# Design review: a nanobody against a SapC family protein

The target was a SapC family protein from Pseudomonadota.

Target sequence: MTEMLFYQRVIPLDSNAHRNLRIKPESGFGFAAKTNSVPLVSVEFAEAAKEYPIIFVKGSDDAFMPVALTGLRENENLFVDAAGKWQANYVPAFVRRYPFVTSVAAEKQLMVCVDEVADCLKRPDGMALFVNGKPSPYLAQALALLQEYQNHIPATQELSNRLAQFGLLMQTNIEAKMATGGNFGLVGGYIVDEKRLRALNKVKALQLFNSGLLALIYAHLISLGNFQKLLDRLAMREAG

Starting nanobody, numbered sequentially rather than by an antibody scheme: EVQLVESGGGLVQAGGSLRLSCVASGIGAGLYSMAWYRQPPGNERDWVATIVGGKTEYADSVKGRFTVSRDNAKNTLYLQMNSLEPEDTATYYCWDWDRIIWGQGTLVTVSS

Here is the predicted structure of the unmutated complex.
Amino acid sequence: MTEMLFYQRVIPLDSNAHRNLRIKPESGFGFAAKTNSVPLVSVEFAEAAKEYPIIFVKGSDDAFMPVALTGLRENENLFVDAAGKWQANYVPAFVRRYPFVTSVAAEKQLMVCVDEVADCLKRPDGMALFVNGKPSPYLAQALALLQEYQNHIPATQELSNRLAQFGLLMQTNIEAKMATGGNFGLVGGYIVDEKRLRALNKVKALQLFNSGLLALIYAHLISLGNFQKLLDRLAMREAG
Amino acid sequence: EVQLVESGGGLVQAGGSLRLSCVASGIGAGLYSMAWYRQPPGNERDWVATIVGGKTEYADSVKGRFTVSRDNAKNTLYLQMNSLEPEDTATYYCWDWDRIIWGQGTLVTVSS
């Protein structure tokens, strides 16, 4: 569901149709300004946990997936300022891969696609995507990083599936009151219940340890302290 | 807030060597997916070298002459440039794929 958050016109990347496209990747993150959460892959957890609350959400297929919270209200991203600058040390990979995305074709083949109306592609002073009908060095590297993101999706799904299988996820009600009198709440989010985690039998606990999933679970739990940082960002935005 | 600062540029005679540095500032900076680009006077910015984890790649024009490396303890990316030619004259930039930022650039001038 969140895979296409800020994508508008996603079409297969083609060396002929996109022969003249140029990209200026430093054009800013305005495309994500109305997104209050972004998907994460598990390899990002350690770095993302330093700045974002990581929670789990249930998708349309009833599968859980981890997201980084970037806002507390609908259509809000507290990390994107008015100039389109991302106000954090780490930018989630889902955001960094824009305007490129891997999409599943009708035959279940993965295709590299591009949002052809992306603002970073409307910059004639940018770098060429194609040179002599072949990917430019920039595009080749961008596609390699997109492939690396794709390679981590199965491990991320394994984390979410194991949490559900072991009954470790609980729905959370997060409410906060602003100093200015406003209220808001987070609905539909899930977190690991630490009481259930610590009560796992030896076999299940050892499985989490040996698989490396336990480290990801604690990164998620530690990340929840970042809710206060989101509240602080909202307060500063309301004051200005 | 992460900033990339290049240094080590200057004037050098053809056949000489220079070592460029790119220092990342900021808590938890990490330099996993980095690249060097260069912009010759009056030309577009061209790719020079990439390091992703421990794997490196080089543009054909610099293979065998340039080496990219990193020192995680110093949060520093290096570009060792040997056997410099006048065509290597450019402003050299480091690029951070993880944060989508450029450094400020350092000028390298190679004289005949």
């Amino acid at each position: 569901m969140t895979e296409m958050l800020f994508y508008q016109r996603v079409i297969p990347l083609d060396s002929n149709a996109h022969r003249n496209l140029r990209i200026k990747p430093e054009s800013g993150f305005g495309f994500a300004a109305k997104t209050n959460s972004v998907p994460l892959v598990s390899v990002e957890f350690a770095e993302a946990a330093k700045e974002y609350p990581i929670i789990f959400v249930k998708g349309s297929d009833d599968a859980f997936m981890p997201v980084a919270l970037t806002g507390l209200r609908e259509n809000e991203n507290l990390f994107v300022d008015a100039a389109g600058k991302w106000q954090a040390n780490y930018v989630p990979a889902f955001v960094r891969r824009y305007p490129f995305v891997t999409s599943v074709a009708a035959e279940k083949q993965l295709m590299v696609c591009v949002d052809e109306v992306a603002d970073c592609l409307k910059r004639p002073d940018g770098m060429a995507l194609f040179v002599n009908g072949k990917p430019s060095p920039y595009l080749a590297q961008a596609l390699a990083l997109l492939q690396e993101y794709q390679n981590h999706i199965p491990a991320t799904q394994e984390l979410s599936n194991r949490l559900a299988q072991f009954g470790l996820l609980m729905q959370t009600n997060i409410e906060a009151k602003m100093a200015t009198g406003g209220n808001f709440g987070l609905v539909g989010g899930y977190i690991v219940d630490e009481k259930r985690l610590r009560a796992l039998n030896k076999v299940k606990a050892l499985q989490l340890f040996n698989s490396g999933l336990l480290a990801l679970i604690y990164a998620h739990l530690i990340s929840l302290g970042n809710f206060q940082k989101l509240l602080d960002r909202l307060a500063m935005r309301e004051a200005g | 807030e992460v900033q990339l600062v290049e240094s080590g540029g200057g004037l050098v005679q053809a056949g000489g060597s220079l070592r460029l540095s790119c220092v990342a500032s900021g808590i938890g900076a990490g330099l996993y997916s980095m690249a060097w680009y260069r912009q010759p006077p009056g030309n577009e910015r061209d790719w020079v070298a990439t390091i992703v984890g421990g794997k490196t790649e080089y543009a054909d024009s610099v293979k065998g002459r340039f080496t990219v490396s990193r020192d995680n303890a110093k949060n520093t990316l290096y570009l060792q440039m040997n056997s410099l030619e006048p065509e290597d004259t450019a402003t050299y930039y480091c690029w951070d794929w993880d944060r989508i930022i450029w450094g400020q650039g350092t000028l390298v001038t190679v004289s005949s």

All structures and binding outcomes were computed predictions, not laboratory measurements.

## 1. Trp95Ile/Arg99Asn

Where Trp95Ile/Arg99Asn was made, predicted affinity fell far below that of the starting design, which remained the reference. In the binder's CDR3, Trp95 had rested against target Pro25, and Arg99 had hydrogen-bonded to the backbone of target Asn89. The mutant could not be placed reliably. Shorter side chains may have failed to reach these partners, but neither change could be blamed individually.

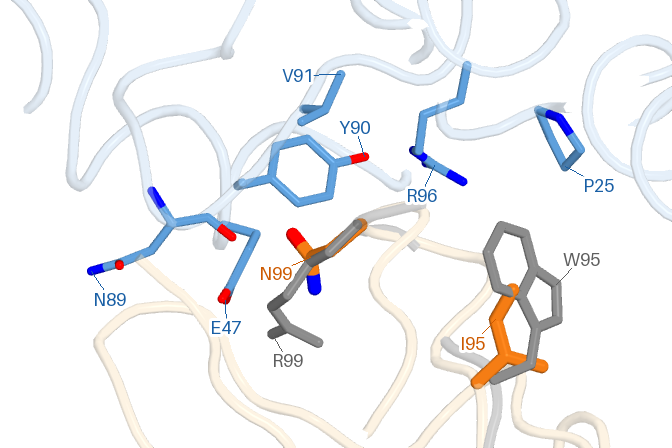
Trp95Ile/Arg99Asn laid onto the reference pose near target Pro25 and Asn89, with old side chains gray, new ones orange and target residues blue. The close-ups each come from a single predicted structure, whose polar contacts are dashed; the text follows the consensus of the predictions, so the two can differ.

## 2. Gly26Pro/Gly30Ser

Model output for Gly26Pro/Gly30Ser showed improved binding to the target. Neither CDR1 glycine had made a steady contact. Now Pro26 grazed target Asn89 and Ser30 grazed target Glu47, while binder Arg99 settled against Asn89. Replacing flexible glycines may have steadied the loop, though the share of each change was unresolved. Both were carried forward in the new reference.

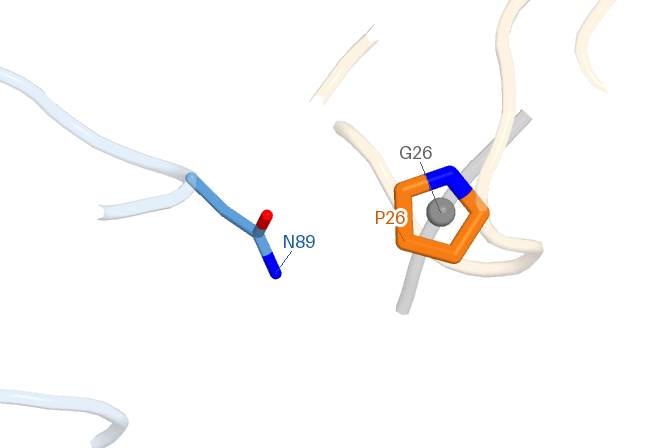
Gly26Pro beside target Asn89.

## 3. Val52Tyr/Trp97Thr

After Val52Tyr/Trp97Thr, the binder was predicted to hold the target far more loosely than the reference did. Val52 in CDR2 had only brushed target Gln141, whereas Trp97 in CDR3 had covered Tyr138, Gln141 and Ala142 on a target helix. No dependable pose emerged. Losing the broad indole ring was a plausible cause, although a bulky tyrosine at 52 could also have crowded the helix. Neither change was kept.

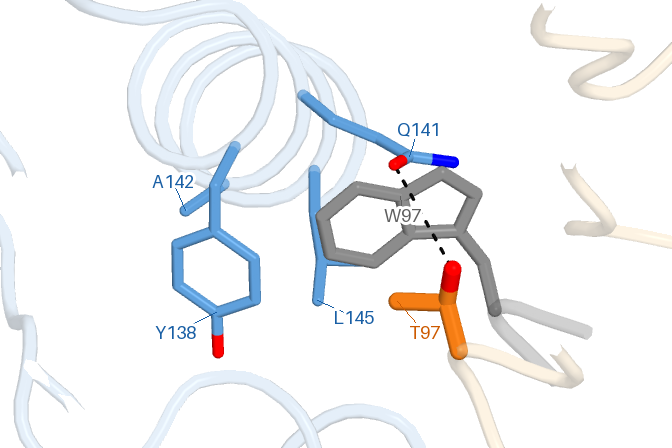
Trp97Thr with target Tyr138, Gln141, Ala142 and Leu145.

## 4. Pro26Asn/Thr50Ala

Introduced into the binder, Pro26Asn/Thr50Ala gave a severely compromised predicted affinity and was dropped. Pro26 had lightly touched target Asn89, as Thr50 in CDR2 had target Gln141. The mutant's position was uncertain, and such marginal contacts did not explain so large a loss. Both proline's rigidity and threonine's hydroxyl may have mattered.

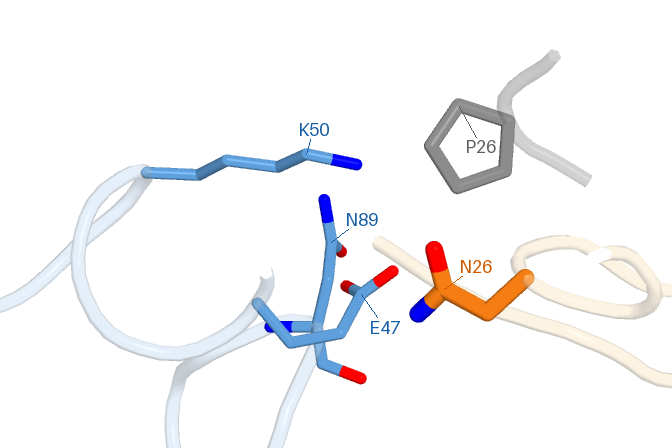
Pro26Asn laid onto the reference pose near target Glu47, Lys50 and Asn89.

## 5. Ser30Gly/Arg99Ser

Where Ser30Gly/Arg99Ser was made, computed affinity dropped sharply, and the reference stood. Restoring glycine removed the faint contact with target Glu47. Ser99 merely skimmed target Phe29, Asn89 and Val91, where arginine had lain against Asn89. Serine was possibly too small for this stretch of target loop, though renewed CDR1 flexibility may have contributed.

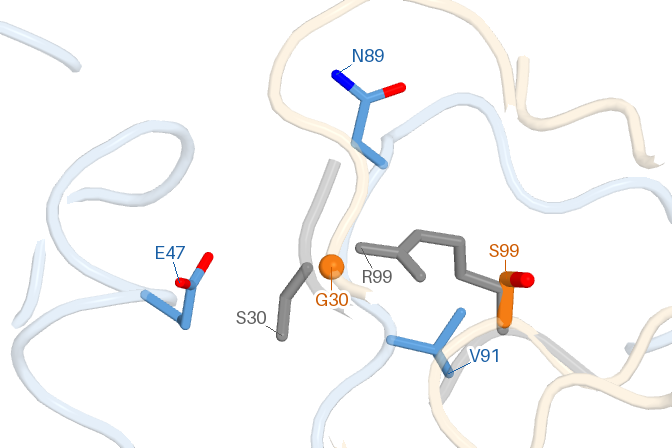
Ser30Gly/Arg99Ser with target Glu47, Asn89 and Val91.

## 6. Pro26Met/Arg99Gln

Model output for Pro26Met/Arg99Gln indicated greatly impaired binding, and both changes were discarded. Met26 made fuller contact with target Asn89 than proline had, and Gln99 replaced arginine's packing with a hydrogen bond to the Asn89 backbone. These reasonable-looking contacts did not account for the loss.

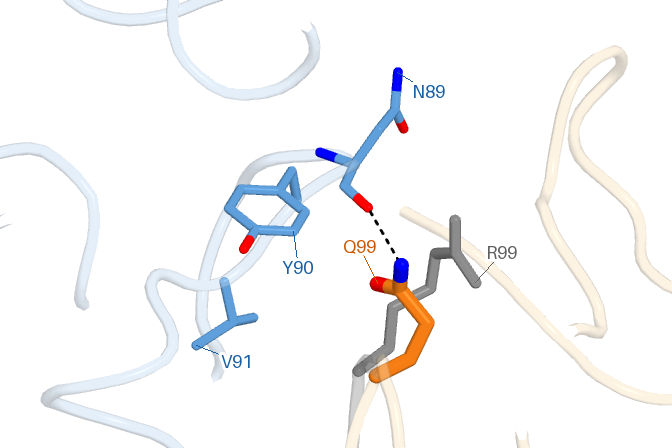
Arg99Gln with target Asn89, Tyr90 and Val91.

## 7. Trp95Tyr

After Trp95Tyr, the modelled grip on the target was much looser than the reference's. Trp95 had leaned on Pro25 in a target loop, and with tyrosine no trustworthy pose was found. This single change isolated the position. Proline rings sit well against aromatic faces, but tyrosine's smaller ring apparently could not replace the indole, either against the target or in supporting CDR3. Trp95 stayed.

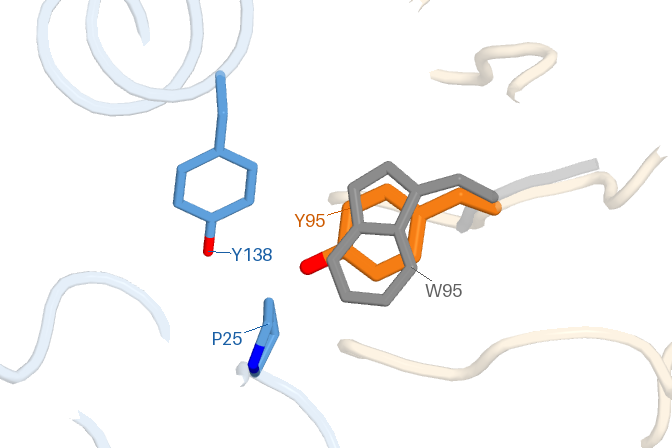
Trp95Tyr with target Pro25 and Tyr138.

## 8. Gly28Asn/Asp98Asn

Introduced together, Gly28Asn/Asp98Asn left predicted affinity roughly conserved. Asn28 in CDR1 brushed target Asn89, where glycine had made no lasting contact. Asn98 in CDR3 kept the backbone hydrogen bond to target Arg96 but lost aspartate's salt bridge to it. The charge therefore seemed dispensable, unless Asn28 compensated for it. The reference was unchanged.

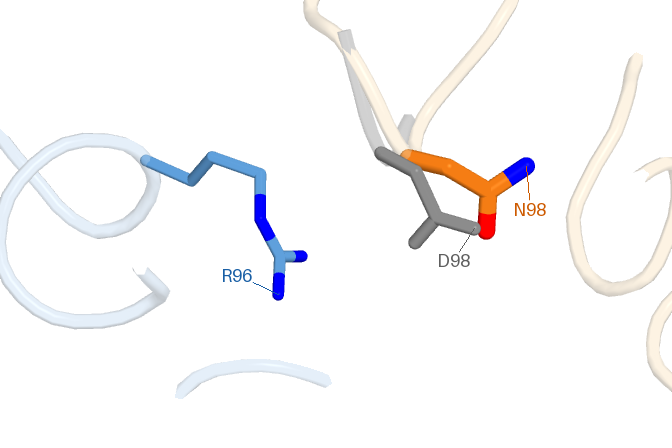
Asp98Asn beside target Arg96.

## 9. Arg99Tyr

Where Arg99Tyr was made, expected affinity fell steeply, so arginine was retained. Tyrosine lay against both Asn89 and Tyr90 of the target, extending arginine's contact with Asn89. The contacts alone thus offered no explanation. A rigid aromatic ring may have fitted this loop less comfortably than a flexible chain.

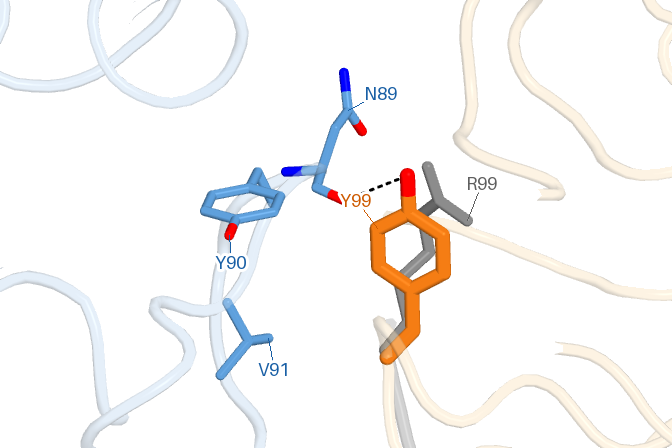
Arg99Tyr with target Asn89, Tyr90 and Val91.

## 10. Val52Ile/Arg99Lys

Model output for Val52Ile/Arg99Lys pointed to badly impaired binding, and neither change was adopted. Val52 had grazed target Gln141 and Arg99 had pressed against target Asn89, but the mutant had no reliable placement. Both changes were conservative, suggesting that positive charge at 99 was insufficient, that extra bulk at 52 was unwelcome, or both.

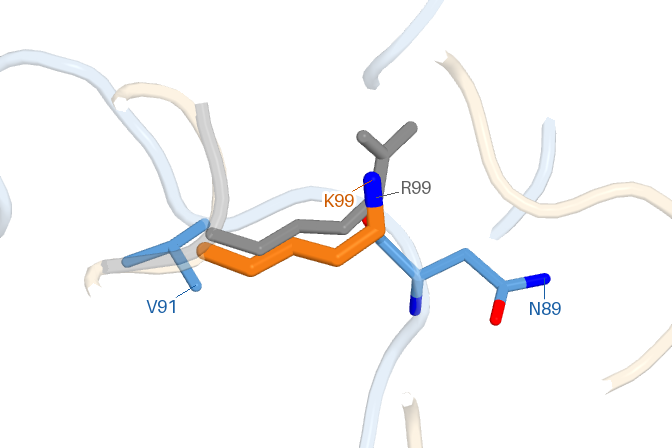
Arg99Lys with target Asn89 and Val91.

## 11. Asp98Ser/Arg99Thr

After Asp98Ser/Arg99Thr, the binder was computed to hold on far more weakly than the reference, which stayed in place. Asp98 had engaged target Arg96 through a salt bridge and a backbone hydrogen bond, next to Arg99's contact with target Asn89. The mutant's pose was unresolved. Since neutral Asn98 had been tolerated alongside Asn28, altered loop shape or lost packing seemed likelier than lost aspartate charge alone.

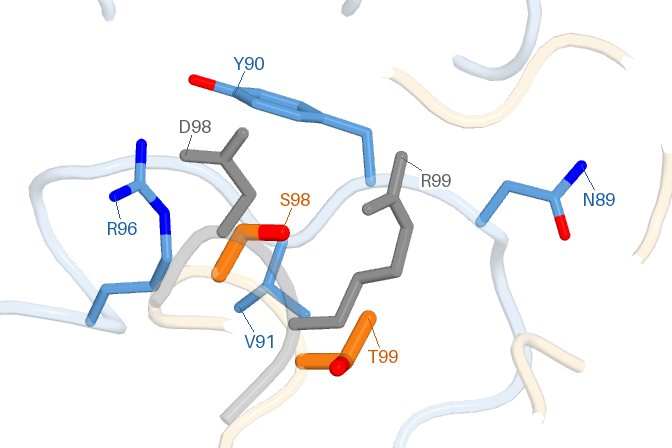
Asp98Ser/Arg99Thr laid onto the reference pose near target Asn89, Tyr90, Val91 and Arg96.

## 12. Arg99Leu/Ile100Met

Introduced into CDR3, Arg99Leu/Ile100Met gave an improved predicted affinity and became the reference. Leu99 kept arginine's contact with target Asn89 and added Tyr90. Met100 nestled against target Phe29 and Arg96 as isoleucine had, but gave up Pro25. Elsewhere, binder Glu1 gained packing against target Lys85, and binder Trp97 a hydrogen bond to target Gln141.

Nonpolar chains plausibly suited the target's aromatic rings here. However, Tyr99 had reached the same partners as Leu99 and fared poorly, so the gain could have come from leucine's shape, from methionine, or from the pair.

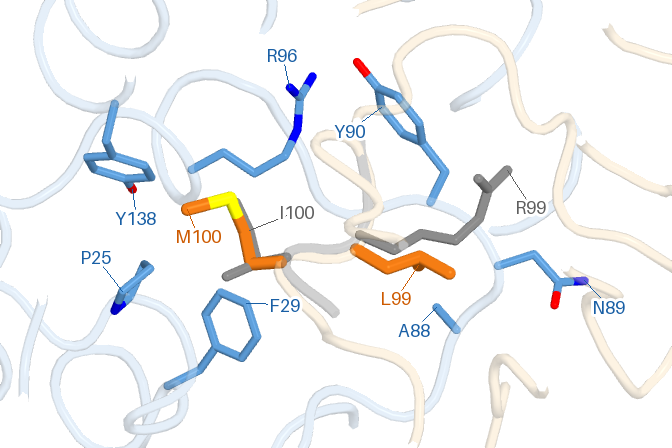
Arg99Leu/Ile100Met with target Pro25, Phe29, Asn89, Tyr90 and Arg96.

## 13. Thr50Asn/Asp98Leu

Where Thr50Asn/Asp98Leu was made, modelled affinity plunged, and the mutant was set aside. In the reference, Thr50 had touched and hydrogen-bonded to target Gln141. Asp98 had lain against target Tyr90, paired backbone to backbone with Val91 and formed a salt bridge with Arg96. The mutant could not be positioned with confidence. Nonpolar leucine probably suited the charged Arg96 poorly, but disruption at Gln141 could not be excluded.

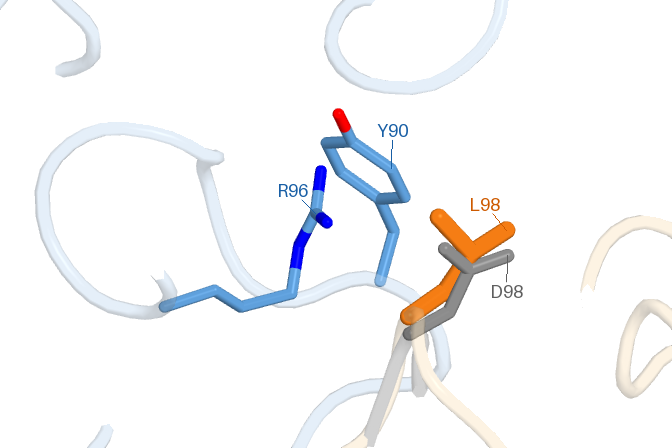
Asp98Leu with target Tyr90 and Arg96.

## 14. Ser33Trp

Model output for Ser33Trp showed improved binding, and the change was kept. Ser33 in CDR1 had made no steady contact, whereas tryptophan hydrogen-bonded to target Gln141 and rested on Leu145. Gln141 in turn lost its hydrogen bonds with binder Thr50 and Trp97 and its packing with binder Trp47. The indole, offering both a hydrogen-bond donor and a broad nonpolar face to this helix, apparently outweighed those losses.

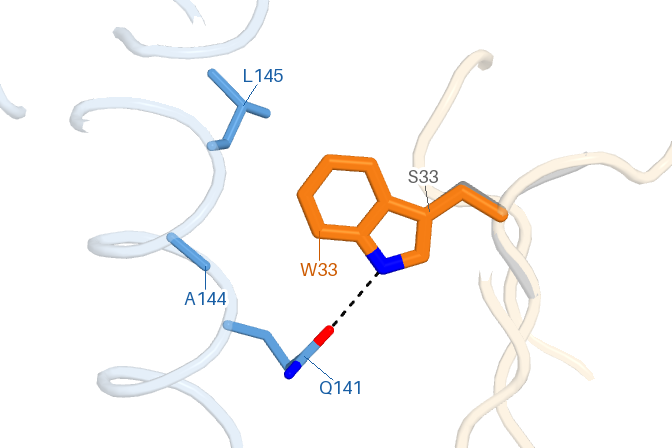
Ser33Trp with target Gln141, Ala144 and Leu145.

## The final design

The best design carried Gly26Pro/Gly30Ser/Ser33Trp/Arg99Leu/Ile100Met. Its predicted binding was far better than the starting design's, and its interface was modelled with confidence.

Final sequence: EVQLVESGGGLVQAGGSLRLSCVASPIGASLYWMAWYRQPPGNERDWVATIVGGKTEYADSVKGRFTVSRDNAKNTLYLQMNSLEPEDTATYYCWDWDLMIWGQGTLVTVSS

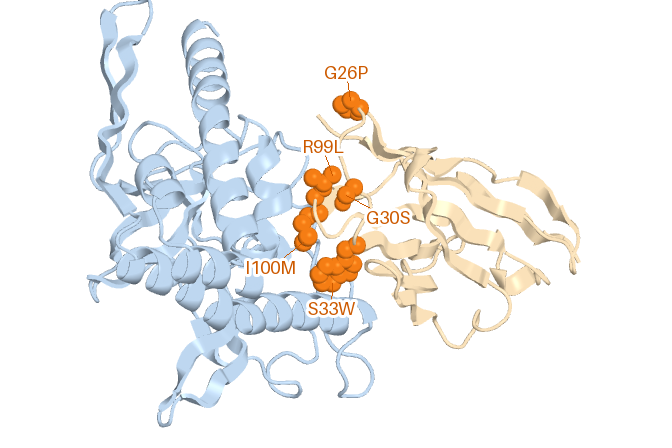
The whole final complex, with the target pale blue, the binder pale orange and side chains that differ from the start as orange spheres.

## What this target wants from a binder

The predictions favored an interface carried by CDR3: tryptophan at 95 against target Pro25, tryptophan at 97 across target Tyr138, Gln141 and Ala142, and aspartate, or possibly asparagine, at 98 beside target Arg96. Leucine at 99 and methionine at 100 were favored as a pair, covering target Asn89, Tyr90, Phe29 and Arg96.

In CDR1, they favored Pro26 together with Ser30, and a tryptophan at 33 reaching target Gln141 and Leu145. CDR2's Thr50 also met Gln141. The framework contacts went untested: binder Glu1 and Glu44 formed salt bridges with target Lys85 and Arg22, while binder Tyr37, Trp47 and Trp102 supplied aromatic surface for target Met127, Pro137 and Glu26.

The clearest things to avoid were tyrosine at binder position 95 or 99, each predicted to be very costly alone. Paired changes gave less certain warnings against lysine or neutral polar residues at 99, serine or leucine at 98, shrinking Trp97, enlarging Val52, and replacing Pro26 or Thr50.